Minibinder variants against a bacterial DUF218 domain-containing protein

Target sequence: MSNGTRFGFWYCLRSVITAGSLFVAANYAISMATVYQFSHPQLLSEADAAIVLGAAAWDKRPSPVFRERINHAINLYRAGKVKKILFTGGSPRSGFMTEAAVGRRYAIRNGVDASDIIYENHSRDTWQNLVNAQALAEDNDINTFIIVSDPYHLARACIMARDLGLDVQVSPTPTTRYTATQSKLRFLAQESYTLMVYQWVKHLAHFPQLIQSFRSKFSSFS

Starting binder sequence: SEEEKEEFFLEILKKFSKAFKKVFEKFVEKRGGKVSFYEKLFFFFLFIFLAYILLRLHFFLTQN

Predicted complex (target, then binder):
Amino acid sequence: MSNGTRFGFWYCLRSVITAGSLFVAANYAISMATVYQFSHPQLLSEADAAIVLGAAAWDKRPSPVFRERINHAINLYRAGKVKKILFTGGSPRSGFMTEAAVGRRYAIRNGVDASDIIYENHSRDTWQNLVNAQALAEDNDINTFIIVSDPYHLARACIMARDLGLDVQVSPTPTTRYTATQSKLRFLAQESYTLMVYQWVKHLAHFPQLIQSFRSKFSSFS
Amino acid sequence: SEEEKEEFFLEILKKFSKAFKKVFEKFVEKRGGKVSFYEKLFFFFLFIFLAYILLRLHFFLTQN
């Protein structure tokens, strides 16, 4: 009797751990598929502005990664796909020029009219970049956006932007510096993990509202 | 449309709920109606996890 009860407990515990492991693996796989799906080029409609997400700056010059993002935004601007370019990002280190200021300086030097550039210098992560981009957009009557970044970052950026209520398209940098297989896999894995965690936190934080919305719609169908 | 996507997911969730209930009922029948607290927790946990996976798959498949 007691051995059968203890055996049943350990069976249930092992089954819960197994199901939990499969749940995490399935969520990670779905996030990875999402990151990959957003990483390919798409047909673009014209938008009011390109958002160039910050990357490492080498004081007064963009890193090669950041430079290729800026170059792509300039190409969209020259092609008439966007009317303005929006740079975000604060200083990576004390005393250094902000990522946004570096991006702006580079774009002006490459022929973008200074009046077509909007920027903010305070953001420290992707979420802040998008919140501050939204605030700048409201002040400048900008309603539609194209997010420019490296291919594997676009899913997280897009989903966050849409969660903020922004009307966005995404455009992967065609000249991304992430070309080696190991660097691509590391980037893909990191973005997949970060997206999975973002979705978990989002769904947990909004669980009461999500349940209430779902219950009202489900109730009207039954 | 967004409404069509929601209605489609609700239909999938209904079918899943019915199938899951049948699996649980077979488990209860096999146990002679004796279902432990831990076995109830397992099926509740499993249902929540599978429903969330269905939600994730639905959003993935309907994102353009």

All structures and binding effects described here are computed predictions, not measurements.

1. Q: In the starting design, binder Y52 lies against target F23, N27, W200 and H203 and hydrogen-bonds to H203. What does Y52->R do?
A: Predicted binding is greatly reduced, and the start remains the running best. The mutant cannot be placed reliably on the target, so its contacts are unknown. A flexible, charged arginine is probably a poor substitute for a ring in this largely aromatic patch.

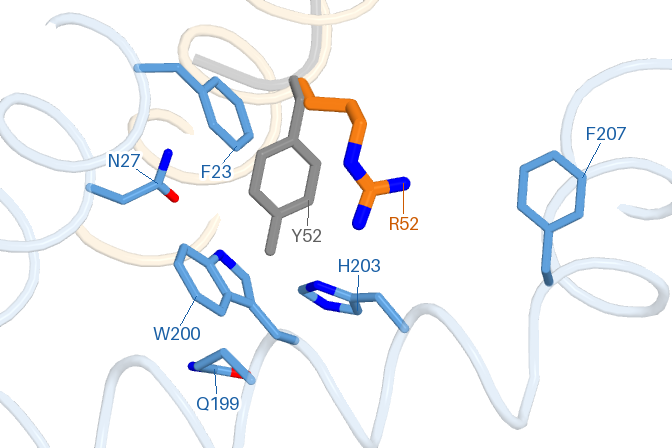
Y52->R overlaid on the starting pose, with the old side chain gray, the new one orange and target residues, including F23, N27, W200 and H203, blue. Throughout, dashed lines are the polar contacts of just the one model drawn; some don't hold up in repeat predictions, and the text doesn't count them.

2. Q: Binder F59 makes no consistent contact with the target. How does F59->E fare?
A: Predicted binding is greatly improved, and this mutant becomes the running best. E59 forms a hydrogen bond with target H203. The likely benefit is that a carboxylate gives the histidine a polar partner, which phenylalanine cannot do.

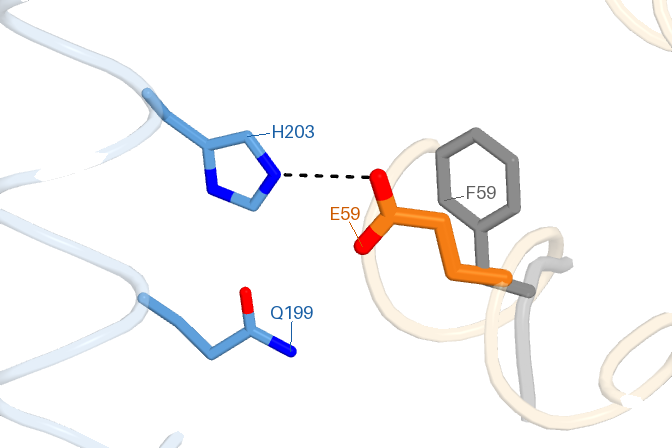
F59->E beside target Q199 and H203.

3. Q: Binder I53 rests on target F23 and A26, while binder E59 hydrogen-bonds to target H203. What follows from I53->L + E59->F?
A: The pair greatly reduces predicted binding and is dropped. L53 keeps the isoleucine's partners and adds target N27, but F59 has no lasting contact. Because this reverses the mutation tested alone in mutant 2, the lost hydrogen bond is the likely cause.

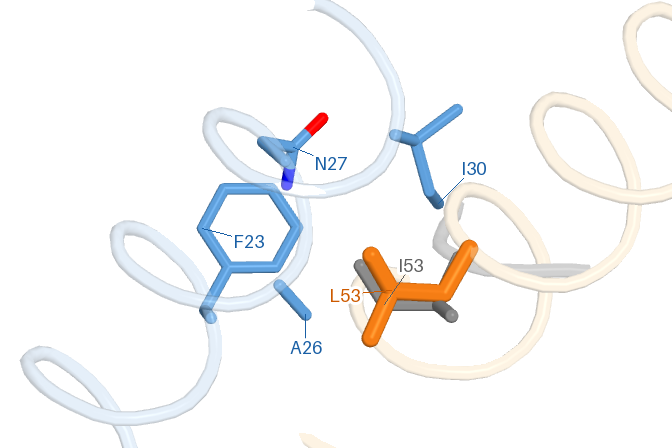
I53->L with target F23, A26, N27 and I30.

4. Q: Binder E6 forms a salt bridge with target K217, and binder A51 has no regular target partner. What is the effect of E6->A + A51->S?
A: Predicted binding is essentially unchanged, so the running best stays. A6 only grazes target K217, and S51 picks up no partner. The salt bridge seems to contribute little, as is common when water competes for the charges.

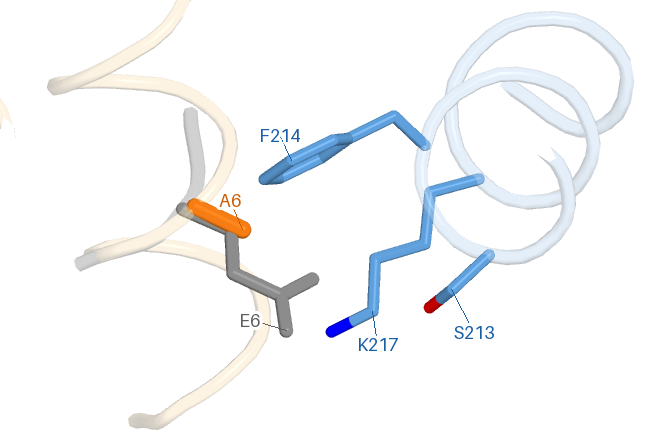
E6->A near target S213, F214 and K217.

5. Q: Binder R56 hydrogen-bonds to target N27 and S31 and lies along target I30 and Q199. Binder I53 meets target F23 and A26. What happens with I53->L + R56->Q?
A: There is a large reduction in predicted binding, and the mutant is set aside. No dependable bound arrangement emerges. Glutamine, shorter and uncharged, may fail to span the arginine's polar partners, although this mutant does not separate the two mutations.

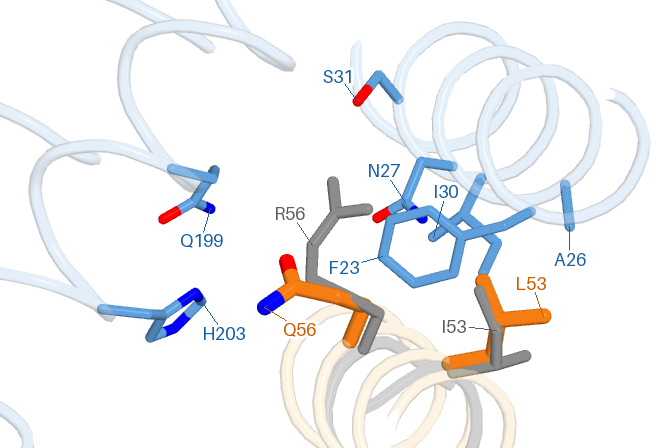
I53->L + R56->Q overlaid on the earlier pose, near target F23, A26, N27, I30, S31 and Q199.

6. Q: Binder E7 brushes target F221, binder Y38 sits against target C12, and binder E59 hydrogen-bonds to target H203. How does E7->I + Y38->F + E59->Q compare?
A: Predicted binding is reduced, and none of the three is kept. I7 and F38 touch what their predecessors did, whereas Q59 retains only a glancing contact with target H203. This suggests that a neutral amide partners the histidine less well than a carboxylate, though the other mutations may contribute.

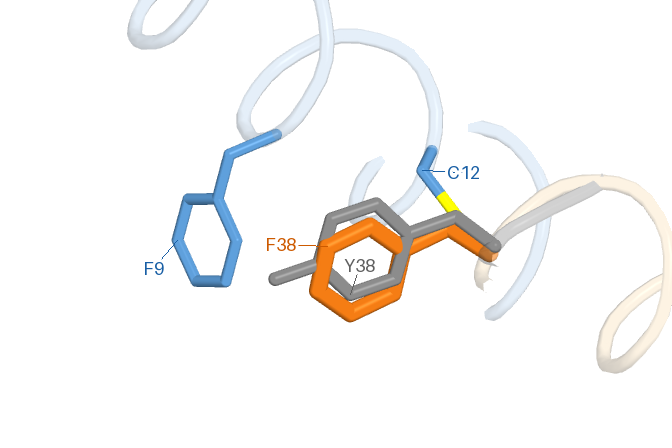
Y38->F beside target F9 and C12.

7. Q: Binder E7 has only marginal contact with target F221. What does the charge reversal E7->K do?
A: It leaves predicted binding about unchanged and is not carried forward. K7 makes no persistent target contact. In this design, the side chain probably lies too far toward the edge of the interface for its charge to matter.

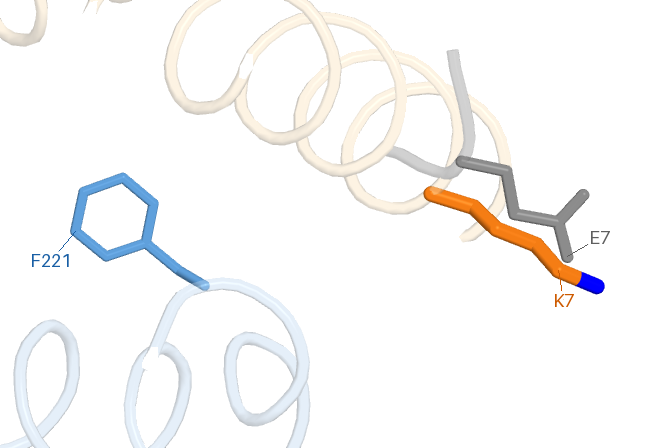
E7->K with target F221.

8. Q: Binder F8 and F27 have no stable target contacts, and binder I53 touches target F23 and A26. What comes of F8->Q + F27->Y + I53->L?
A: Predicted binding is improved, and all three mutations enter the running best. Q8 and Y27 stay out of the interface, and L53 meets the same target residues as isoleucine, so the contacts do not explain the gain. Leucine is evidently acceptable here, which points toward the accompanying mutations as the trouble in mutants 3 and 5.

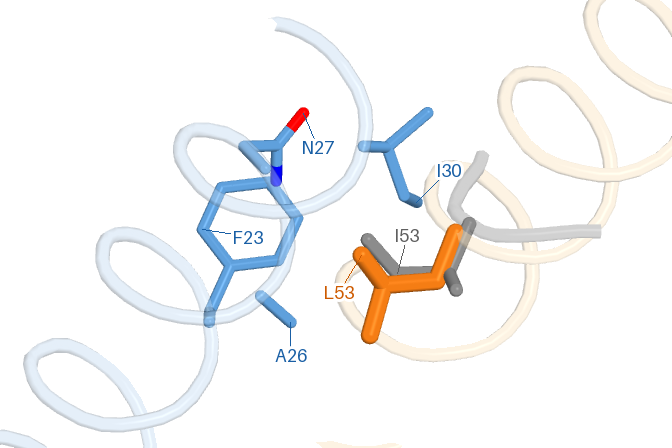
I53->L among target F23, A26, N27 and I30.

9. Q: Binder E7 now lightly touches target K217, and binder F45 just reaches target V16. What is the result of E7->D + F45->I?
A: Together they improve predicted binding, giving a new running best. D7 makes a backbone hydrogen bond with target K217, and I45 settles against target V16. Binder F9 also gains contact with target L210, and binder E11 leans on target K217 and forms a salt bridge. A closer aliphatic fit at position 45 or better seating of the first helix could be responsible, but neither mutation is tested alone.

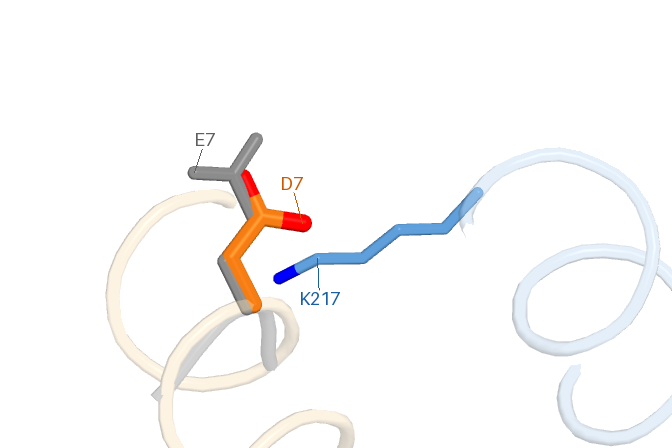
E7->D next to target K217.

10. Q: Binder F60, near the end of the second helix, covers target A33, T34 and Q37. How does F60->D fare?
A: Predicted binding is sharply reduced, so F60 stays. D60 hydrogen-bonds to target T34 but gives up the ring's packing. Farther away, binder D7 loses its bond to target K217, and binder F9 and L10 lose target L210 and S213, respectively. A small charged group apparently cannot replace a broad nonpolar face, even with a new hydrogen bond.

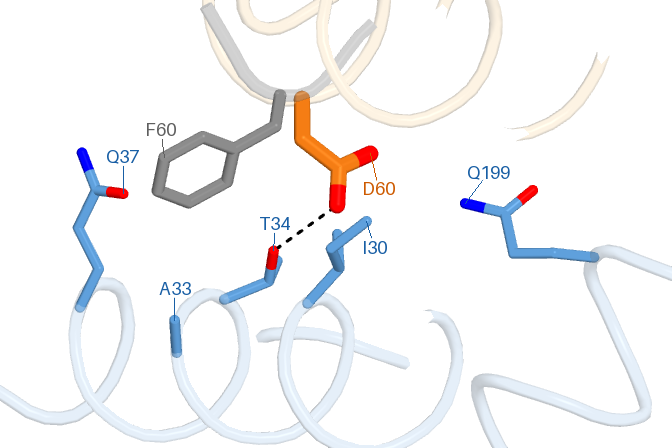
F60->D with target I30, A33, T34 and Q37.

11. Q: Binder L57 presses against target I30. What does L57->N do?
A: It greatly reduces predicted binding, and leucine is retained. The mutant's placement on the target is too uncertain to assign contacts. Asparagine is close to leucine in size, so the likely problem is its polar amide facing an isoleucine side chain that offers no hydrogen bonds.

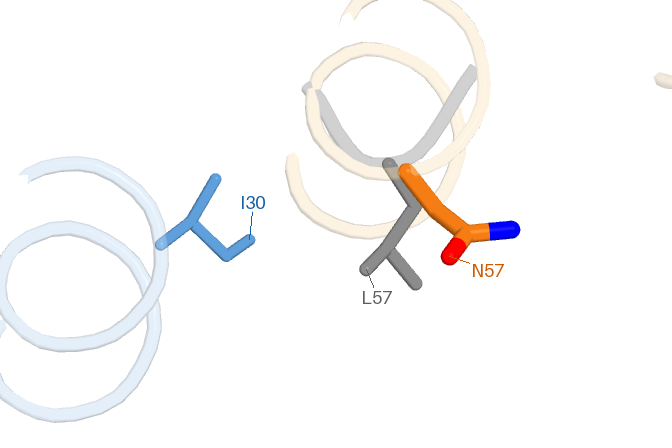
L57->N overlaid on the earlier pose, beside target I30.

12. Q: Binder F49 lies over target A19, G20 and F23. Binder R56 still engages target N27, I30, S31 and Q199, and the binder's terminal N64 skims target Q37. What about F49->I + R56->L + N64->L?
A: Predicted binding is reduced, and the running best holds. I49 loses target G20, L56 touches target N27 and I30 without hydrogen bonds, and L64 has no regular partner. Binder K14 gains target F214, while binder Y38 loses target G8. The missing polar bonds and thinner coverage at position 49 are both plausible causes.

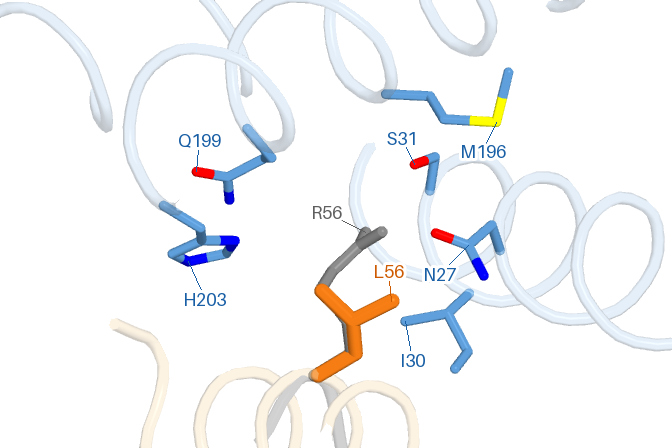
R56->L near target N27, I30, S31 and Q199.

13. Q: Binder R56 bridges target N27 and S31 with hydrogen bonds and contacts target I30 and Q199. What does R56->H do on its own?
A: The mutant has reduced predicted binding and is not kept. H56 bonds to target N27 and touches I30, but misses S31 and Q199. Binder Y52 also loses its hydrogen bond to target H203, although binder L53 and F60 gain target N27 and I30, respectively. Arginine's reach and multiple donors probably matter, consistent with the glutamine and leucine mutants.

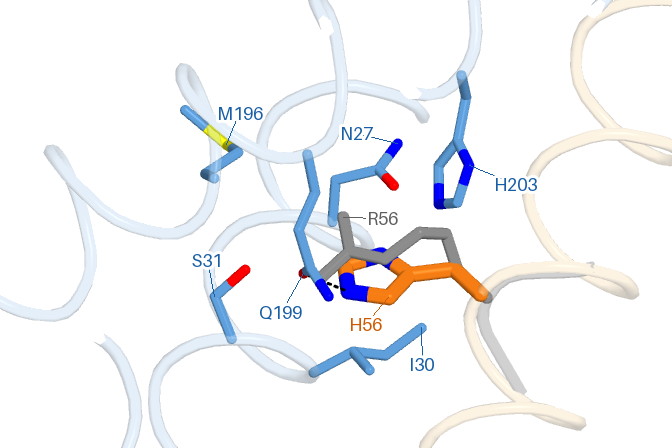
R56->H with target N27, I30, S31, Q199 and H203.

14. Q: Binder E6 now hydrogen-bonds to target S213, and binder L53 fits against target F23 and A26. How does E6->Y + L53->F compare?
A: Predicted binding is reduced, so neither mutation is adopted. Y6 contacts target L210 instead, and F53 keeps target A26 but trades F23 for I30. Binder D7 touches target K217 without its backbone bond, and binder F9 and L10 lose target L210 and F218, respectively. Either bulky ring might shift the binder enough to loosen its first helix.

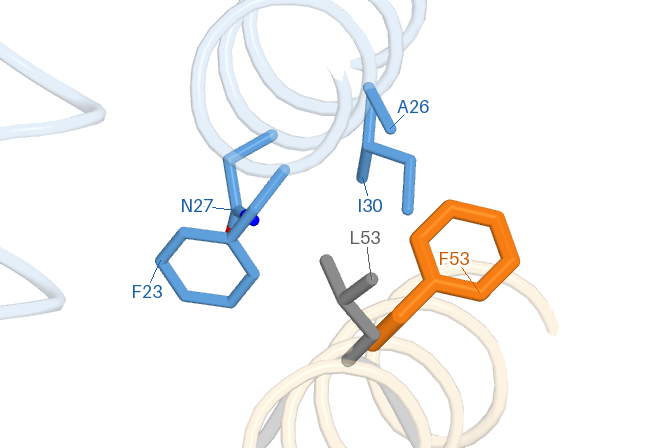
L53->F among target F23, A26, N27 and I30.

15. Q: Binder D7 has a backbone hydrogen bond with target K217, and binder K14 rests on target F218. Binder Y52 contacts target F23, N27 and W200 and bonds to H203. What follows from D7->W + K14->I + Y52->H?
A: The combination reduces predicted binding and is dropped. W7 lies against target K217, and I14 spreads across target F214, K217, F218 and F221, while binder L10 and E11 lose target F218. H52 keeps target F23 and the H203 bond but loses N27 and W200. Its smaller ring may underfill the patch, though the rearranged first-helix contacts could also be responsible.

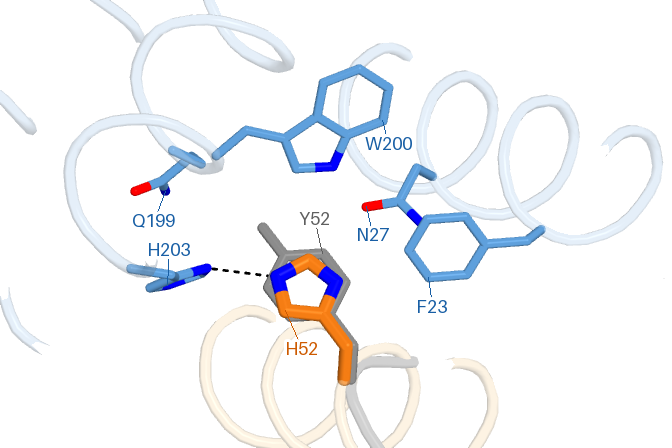
Y52->H beside target F23, N27, W200 and H203.

16. Q: The ring of binder F49 covers target A19, G20 and F23. What is the effect of F49->Y?
A: Predicted binding is effectively unchanged, and F49 remains. Y49 covers the same target residues. The ring probably does the work, lying over the shallow surface left by alanine and glycine, with the hydroxyl making little difference.

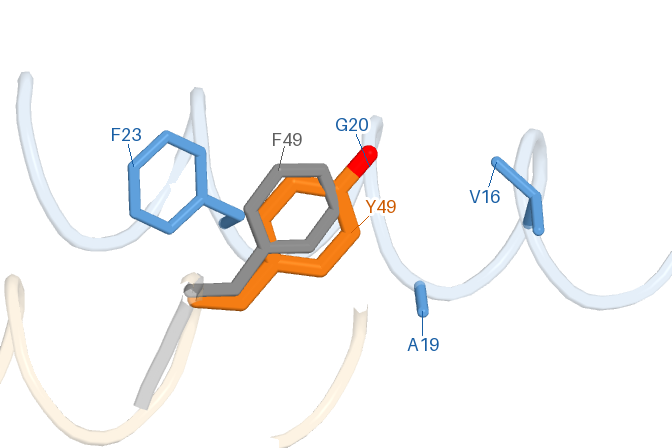
F49->Y with target V16, A19, G20 and F23.

17. Q: Binder Y38 touches target G8, F9 and C12. What happens with Y38->W?
A: With predicted binding roughly unchanged, the running best stands. W38 keeps those partners and adds target F7, and binder N64 gains a backbone hydrogen bond with target R162. This end of the interface seems roomy enough for a larger ring, but the added contacts bring no clear benefit.

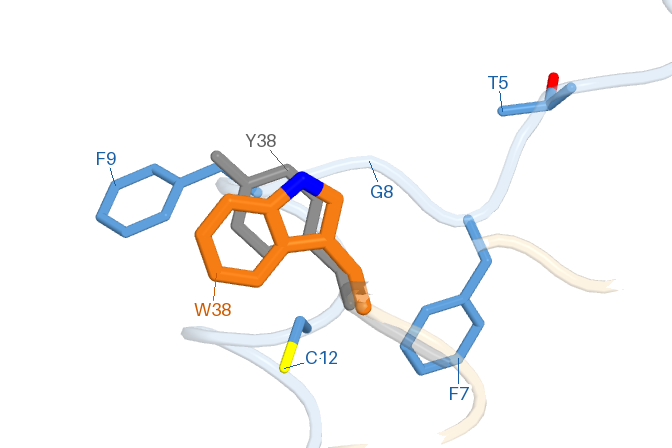
Y38->W near target F7, G8, F9 and C12.

The best design overall is mutant 9, which differs from the start by E7->D + F8->Q + F27->Y + F45->I + I53->L + F59->E. Its predicted binding is greatly improved over the start, and its interface is modelled with confidence.

Final binder sequence: SEEEKEDQFLEILKKFSKAFKKVFEKYVEKRGGKVSFYEKLFFFILFIFLAYLLLRLHEFLTQN

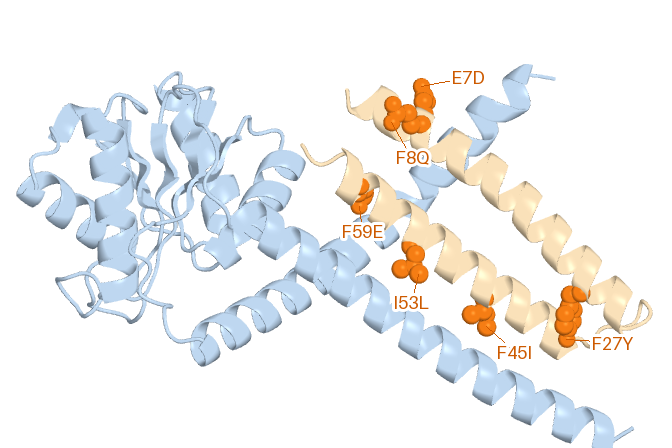
The whole final complex, with the target pale blue, the binder pale orange and side chains that differ from the start as orange spheres.

The predictions favor a binder whose second helix combines nonpolar packing with well-placed polar groups. Single mutations give the clearest support to binder Y52, a large ring that bonds to target H203; binder R56, a long donor reaching target N27 and S31; binder L57, a nonpolar partner for target I30; binder E59, a carboxylate for target H203; and binder F60, a broad face over target A33, T34 and Q37.

Elsewhere on the binder, position 49 accepts phenylalanine or tyrosine, and position 38 tyrosine or tryptophan. Aliphatic side chains appear to suit positions 45 and 53, though that evidence comes from combined mutations. The first helix adds contacts from target L210 to F218 and tolerates some changes of charge at binder positions 6 and 7.

The predictions argue against arginine at binder position 52, shorter side chains at 56, a polar amide at 57, loss of the carboxylate at 59 and aspartate at 60. Less certainly, they also disfavor a small ring at 52 and a bulky one at 53.